# Changing a nanobody against a DUF6883 domain protein

The target is a DUF6883 domain-containing protein from Chromatiaceae, possibly just one domain of it.

Target sequence: MKIPNYSNAVVEARKVADYLLSLKHPEGESKARFFLGWGFSRRRWQLLASALTKHAEENDYSAAIQGKHGTKYVVVGSISAPKGTTPPIKTIWMVDDEEEYPRLITAYPES

Starting nanobody: QVQLVESGGGLVQAGGSLTLSCVASGRTDSVAAIGWFRQAPGKEREFVAAINLLDGSTNYADSVKGRFTISRDDAKNTVYLQMNSLKPEETAVYYCAARAAFTPNIRPSLFDYWGQGTQVTVSS

Both chains are numbered sequentially, without an antibody numbering scheme. All structures and binding outcomes here are computer predictions, not measurements.

The site includes a target loop around V10 and V11, the helix beginning near A13, and another helix carrying W45, Q46 and A49. The nanobody's CDR3 runs along the loop, CDR1 meets W45, and CDR2 reaches Q46. Each step starts from the best design so far, which I call the working design.

## Step 1: L54F

With L54F in CDR2, the predicted interface is better than the starting one. Leucine packs against the target's Q46, while phenylalanine also reaches L47. The broader ring probably covers more nonpolar surface. F54 joins the working design.

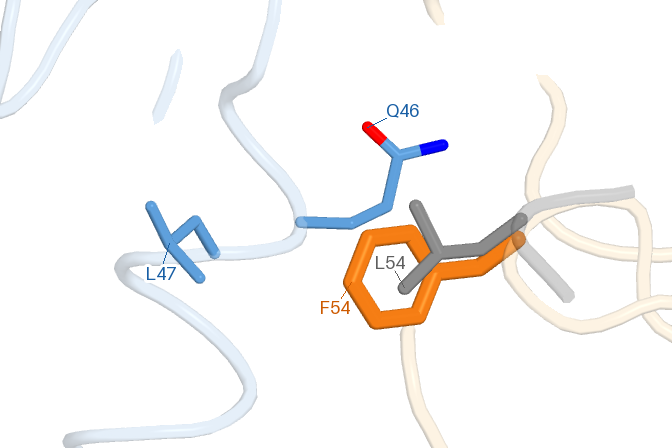
L54F beside target Q46 and L47, with the old side chain gray, the new one orange and target residues blue. In every panel, a dashed line is a polar contact in that particular model; some don't hold up in repeat predictions, and the text doesn't count them.

## Step 2: F54Q

With F54Q, the binder is predicted to underperform the working design by a wide margin. Glutamine keeps the contact with target Q46 but loses L47. A polar amide is presumably a poor substitute for a ring beside that leucine. F54 stays.

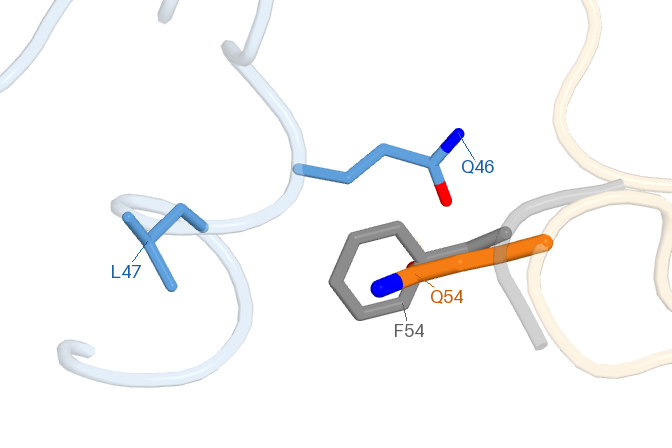
F54Q with target Q46 and L47.

## Step 3: S30L and F102V

Next come S30L in CDR1 and F102V in CDR3, which together enhance predicted binding. Serine only grazes target A13 and W45, whereas leucine packs against A13 and R14.

Valine keeps the backbone hydrogen bond to target V11 and the packing on W45 and A49, but gives up phenylalanine's contacts with Q46, S50 and T53. This step cannot divide the credit, and both changes are carried forward.

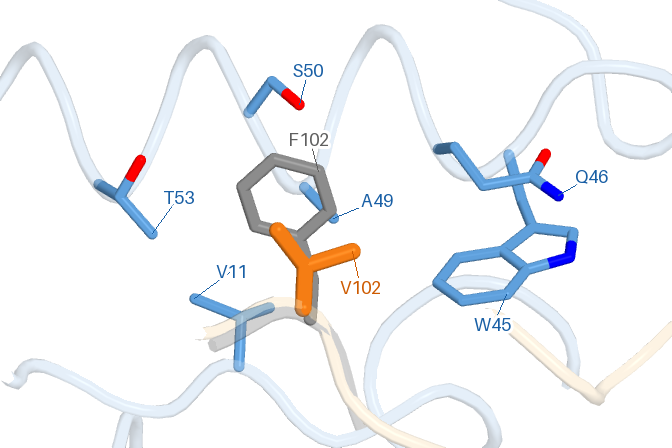
F102V with target V11, W45, Q46, A49, S50 and T53.

## Step 4: F54L

Going back with F54L likely gives a worse interface than the working design's. Both residues touch target Q46 and L47 here, so the ring may simply fit them better. The binder's R27 also ends up near the target's like-charged R14. F54 is retained.

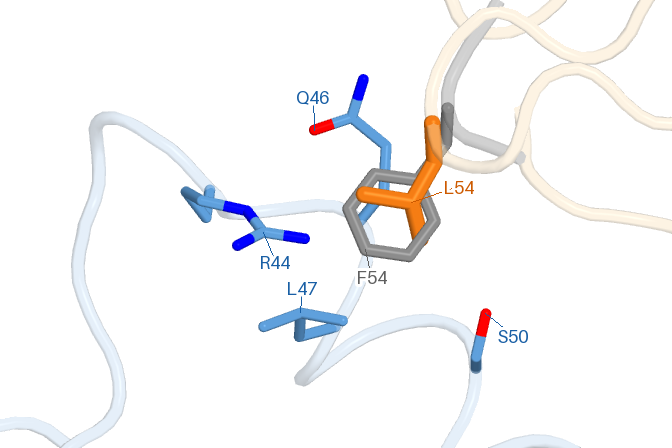
F54L with target R44, Q46, L47 and S50.

## Step 5: A100V

With A100V in CDR3, the binder is expected to perform like the working design. Either residue makes a backbone-to-backbone hydrogen bond with target A13, which needs no particular side chain. The binder's P104 and N105 gain contacts around target S7 and N8 without evident benefit. A100 stays.

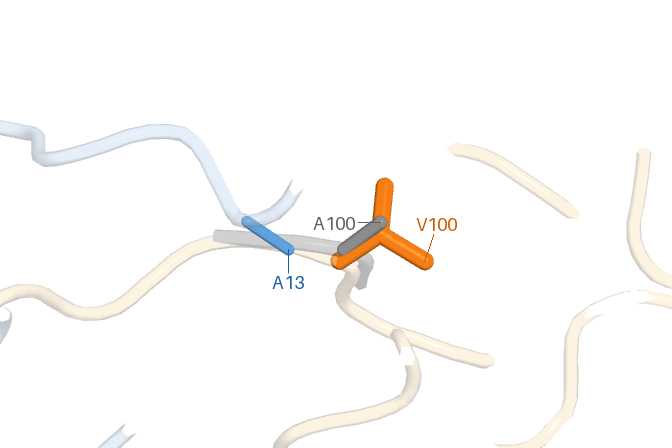
A100V with target A13.

## Step 6: A100T

A100T leaves predicted binding essentially unaffected. The backbone bond to target A13 survives again, and the hydroxyl finds no target partner. Elsewhere, the binder's P104 and N105 gain contacts while its L110 loses target Y101. The working design keeps alanine.

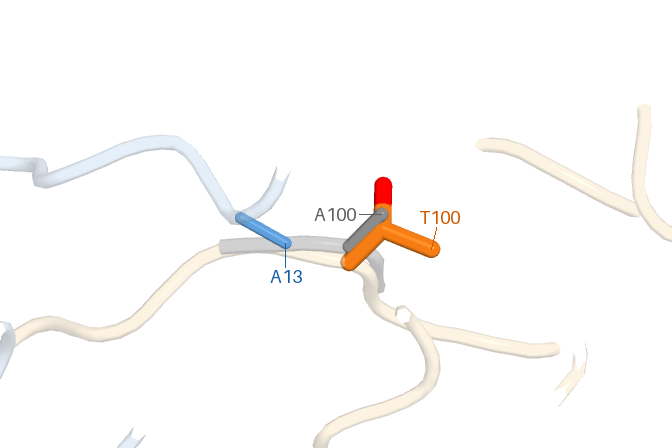
A100T with target A13.

## Step 7: R27K and A100V

Pairing R27K in CDR1 with A100V gives a predicted interface about equal to the working design's. Arginine forms a salt bridge with target D18 but also sits near positive R42, while lysine makes no lasting contact. V100 keeps the bond to target A13.

Since A100V alone is neutral, the bridge looks dispensable, although a new one between binder R107 and target E100 could compensate. Neither change is kept.

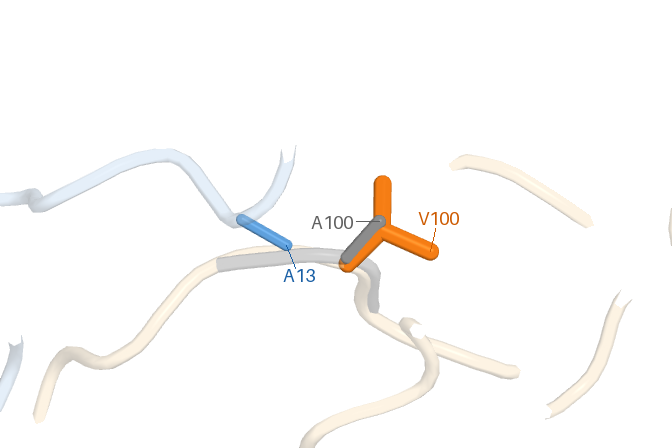
A100V with target A13.

## Step 8: P104R

With P104R in CDR3, the binder is predicted to outperform the working design. Proline rests against target N8. Arginine instead hydrogen-bonds to the backbone of S7 and forms a salt bridge with E57.

Its long, positive side chain suits a spot offering both a backbone acceptor and an acid, which plausibly explains the gain, even as binder R27 loses its bridge to target D18. R104 is carried forward.

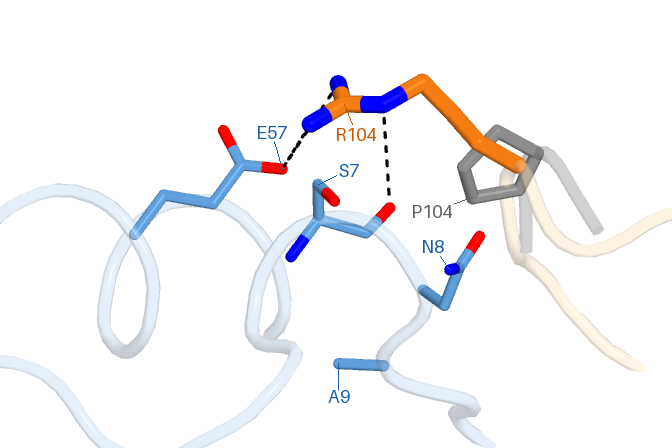
P104R with target S7, N8, A9 and E57.

## Step 9: T103I

T103I in CDR3 diminishes predicted binding. Threonine hydrogen-bonds to the backbone of target N8 and A9 while packing on V10. Isoleucine manages only the packing, so the missing hydroxyl is the likely cost. T103 stays.

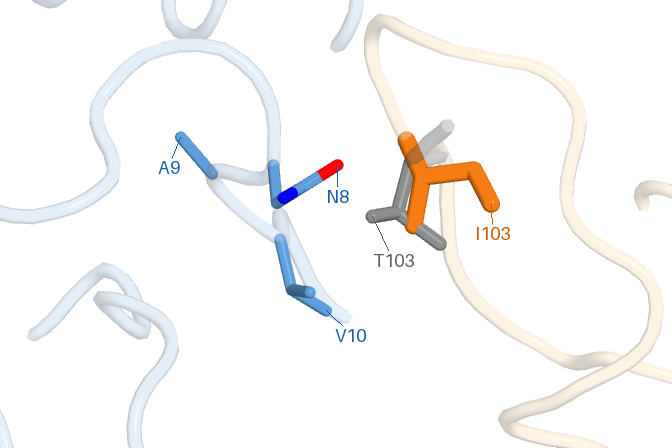
T103I with target N8, A9 and V10.

## Step 10: A32T

The interface with A32T in CDR1 is likely worse than the working design's. Both residues lie against target W45, but binder F54 loses a contact it has by now with target R44. A branched, polar side chain may nudge the neighboring loop out of place. A32 is kept.

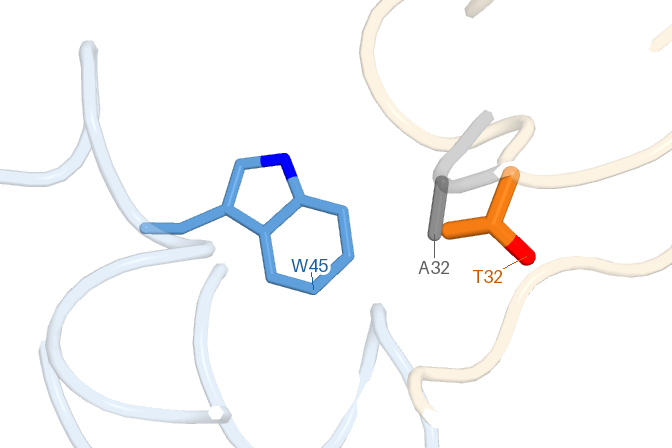
A32T with target W45.

## Step 11: D29Y and A101F

With D29Y in CDR1 and A101F in CDR3, the binder is expected to underperform the working design. Tyrosine preserves the backbone bond to target W45, packs on A17 and D18, and hydrogen-bonds to D18. F101 packs on target V10, which alanine only brushes.

However, binder T103 loses its contacts with target N8 and V10. The added bulk may disturb CDR3, though neither change can be singled out. Both are dropped.

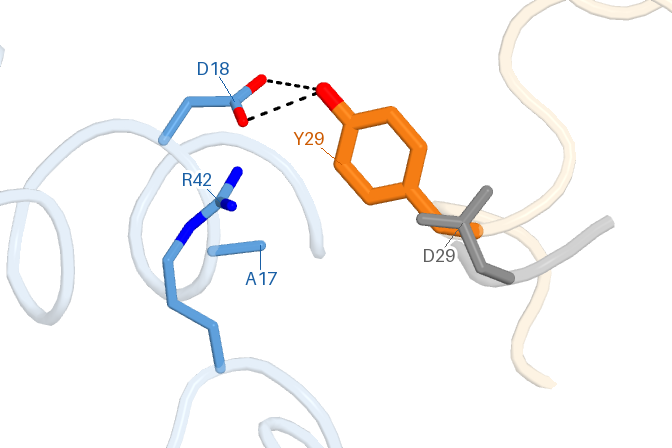
D29Y with target A17, D18 and R42.

## Step 12: V102F

Restoring phenylalanine with V102F weakens predicted binding. The ring keeps valine's contacts and regains target Q46, S50 and T53, but binder F54 loses target R44. This isolates position 102: in the current background valine is preferred despite touching less, perhaps because it lets CDR2 settle better. V102 stays.

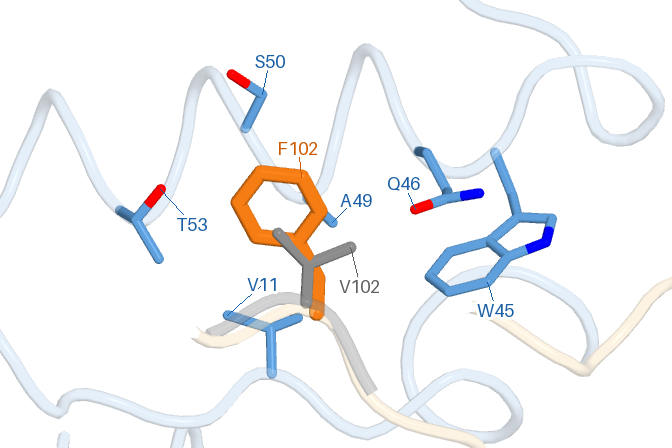
V102F with target V11, W45, Q46, A49, S50 and T53.

## Step 13: L30D and V102F

Combining L30D with V102F gives a likely worse interface than the working design's. Leucine now packs on target A13 and W45; aspartate keeps only A13 and puts a negative charge near D18. F102 again spreads along the target helix while binder F54 loses R44.

Charge repulsion is plausible, but V102F is unfavorable alone, so aspartate's share is unknown. Neither change is adopted.

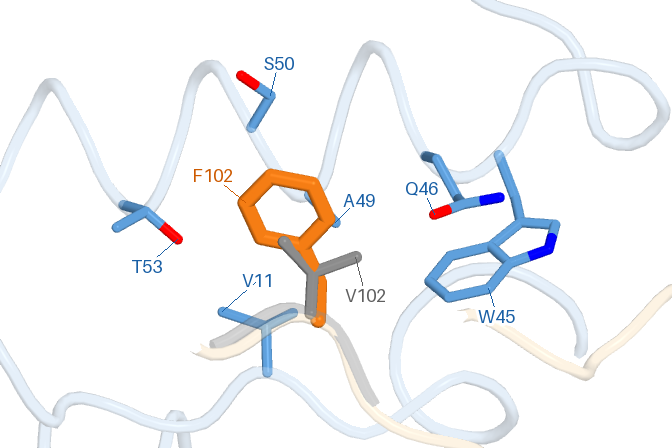
V102F with target V11, W45, Q46, A49, S50 and T53.

## Step 14: R99L

With R99L in CDR3, the binder is predicted to perform much like the working design. Neither side chain holds a steady contact with the target, and the shuffling of hydrogen bonds around target S7 and N8 appears to even out. R99 remains.

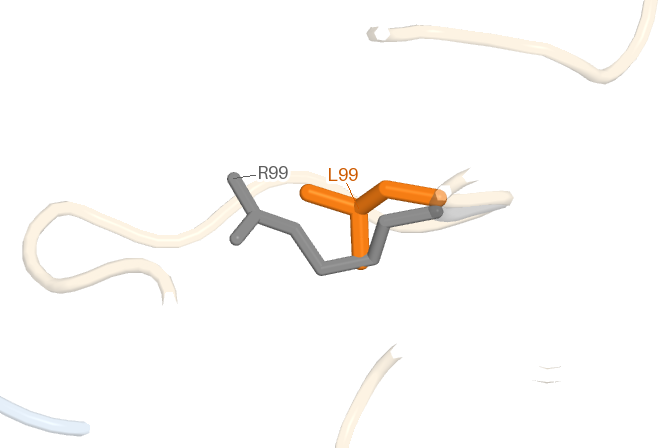
R99L, with no target residue close enough to be drawn.

## Step 15: D29F and F54L

Together, D29F and F54L reduce predicted binding. F29 keeps the backbone bond to target W45 and adds packing on A17 and W45. L54 holds only Q46, losing R44 and L47. Given step 4, the leucine could account for the decline, leaving F29's own effect unclear. Both are discarded.

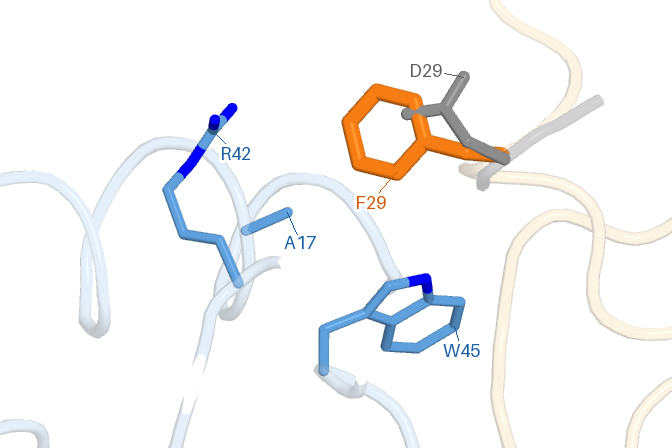
D29F with target A17, R42 and W45.

## Step 16: V31I and F54I

V31I in CDR1 plus F54I gives a poorer predicted interface than the working design's. V31 just skims target W45 and Q46, and I31 has no stable contact. I54 reaches only Q46, while binder A32 comes off W45. The lost packing is a plausible cause, but the two changes are not separated. Neither is kept.

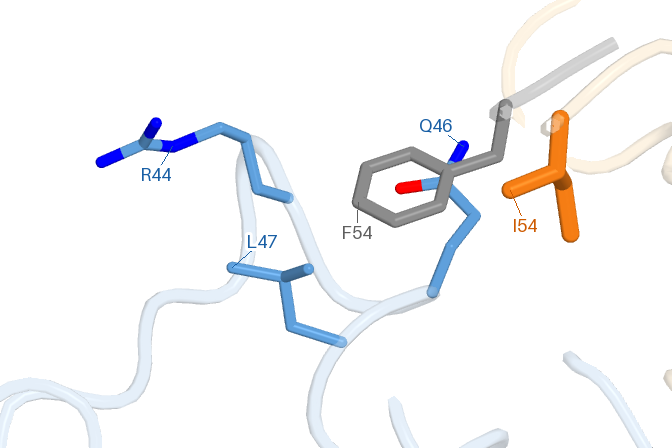
F54I with target R44, Q46 and L47.

## Step 17: V102L

With V102L, the binder is expected to fall behind the working design. The backbone bond to target V11 and the packing on A49 persist, but leucine trades W45 for S50. As with phenylalanine here, binder F54 loses target R44. Both larger residues seem to fit less well, so V102 stays.

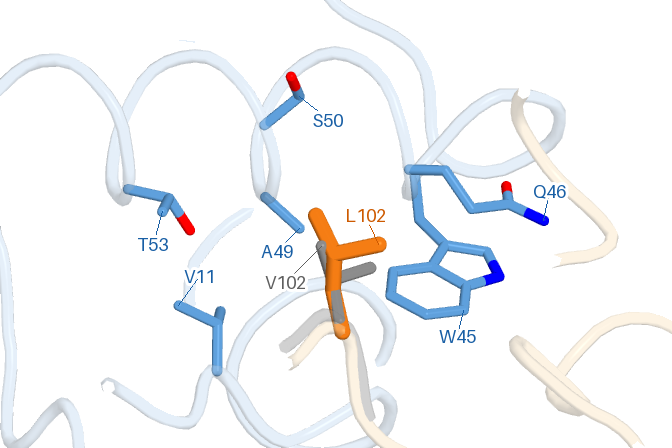
V102L with target V11, W45, Q46, A49, S50 and T53.

## Step 18: F54W

F54W lowers predicted binding. Tryptophan touches only target Q46, where phenylalanine spans R44, Q46 and L47. Being aromatic is apparently not enough, and the larger indole may be unable to lie the same way. F54 is retained.

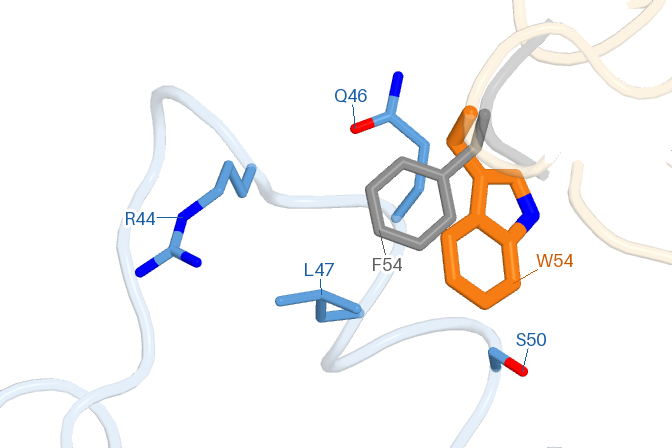
F54W with target R44, Q46, L47 and S50.

## What this target wants from a binder

The best design is the one from step 8, carrying S30L, L54F, F102V and P104R. It is predicted to bind far better than the starting nanobody, with a confidently modelled interface.

Final sequence: QVQLVESGGGLVQAGGSLTLSCVASGRTDLVAAIGWFRQAPGKEREFVAAINLFDGSTNYADSVKGRFTISRDDAKNTVYLQMNSLKPEETAVYYCAARAAVTRNIRPSLFDYWGQGTQVTVSS

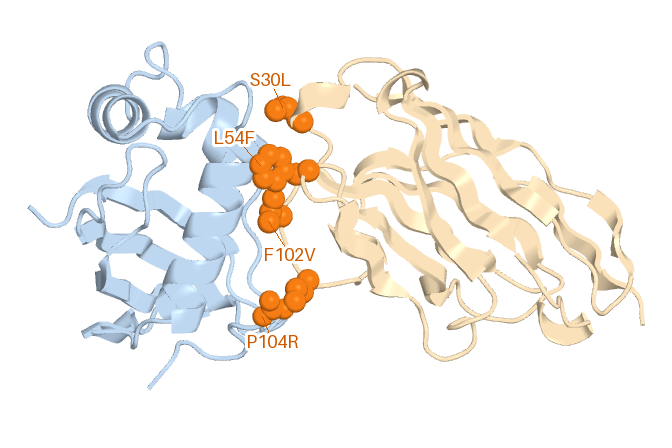
The final complex, with the target pale blue, the binder pale orange and side chains that differ from the start as orange spheres.

The predictions favor a CDR3 that hydrogen-bonds along the target's backbone. Binder positions 100 and 102 pair with target A13 and V11, with alanine, valine or threonine tolerated at 100 and compact valine preferred at 102. Position 103 favors threonine, whose hydroxyl can reach the target's N8 and A9 backbone, and 104 favors arginine, linking S7 and E57. The binder's N105, R107 and L110 add packing on target N8, V10 and Y101, though none is varied here.

Around target W45, the favored design has a backbone bond from binder position 29, small alanine at 32 and nonpolar leucine at 30, whose individual benefit is untested. In CDR2, phenylalanine at 54 is the best residue tried for covering target R44, Q46 and L47.

The predictions argue against glutamine above all at binder position 54, and also against leucine or tryptophan there, larger residues at 102, isoleucine at 103 and threonine at 32. Positions 27 and 99 appear more forgiving. Extra contacts alone are a poor guide on this target, because a side chain that touches more often comes with losses for its neighbors.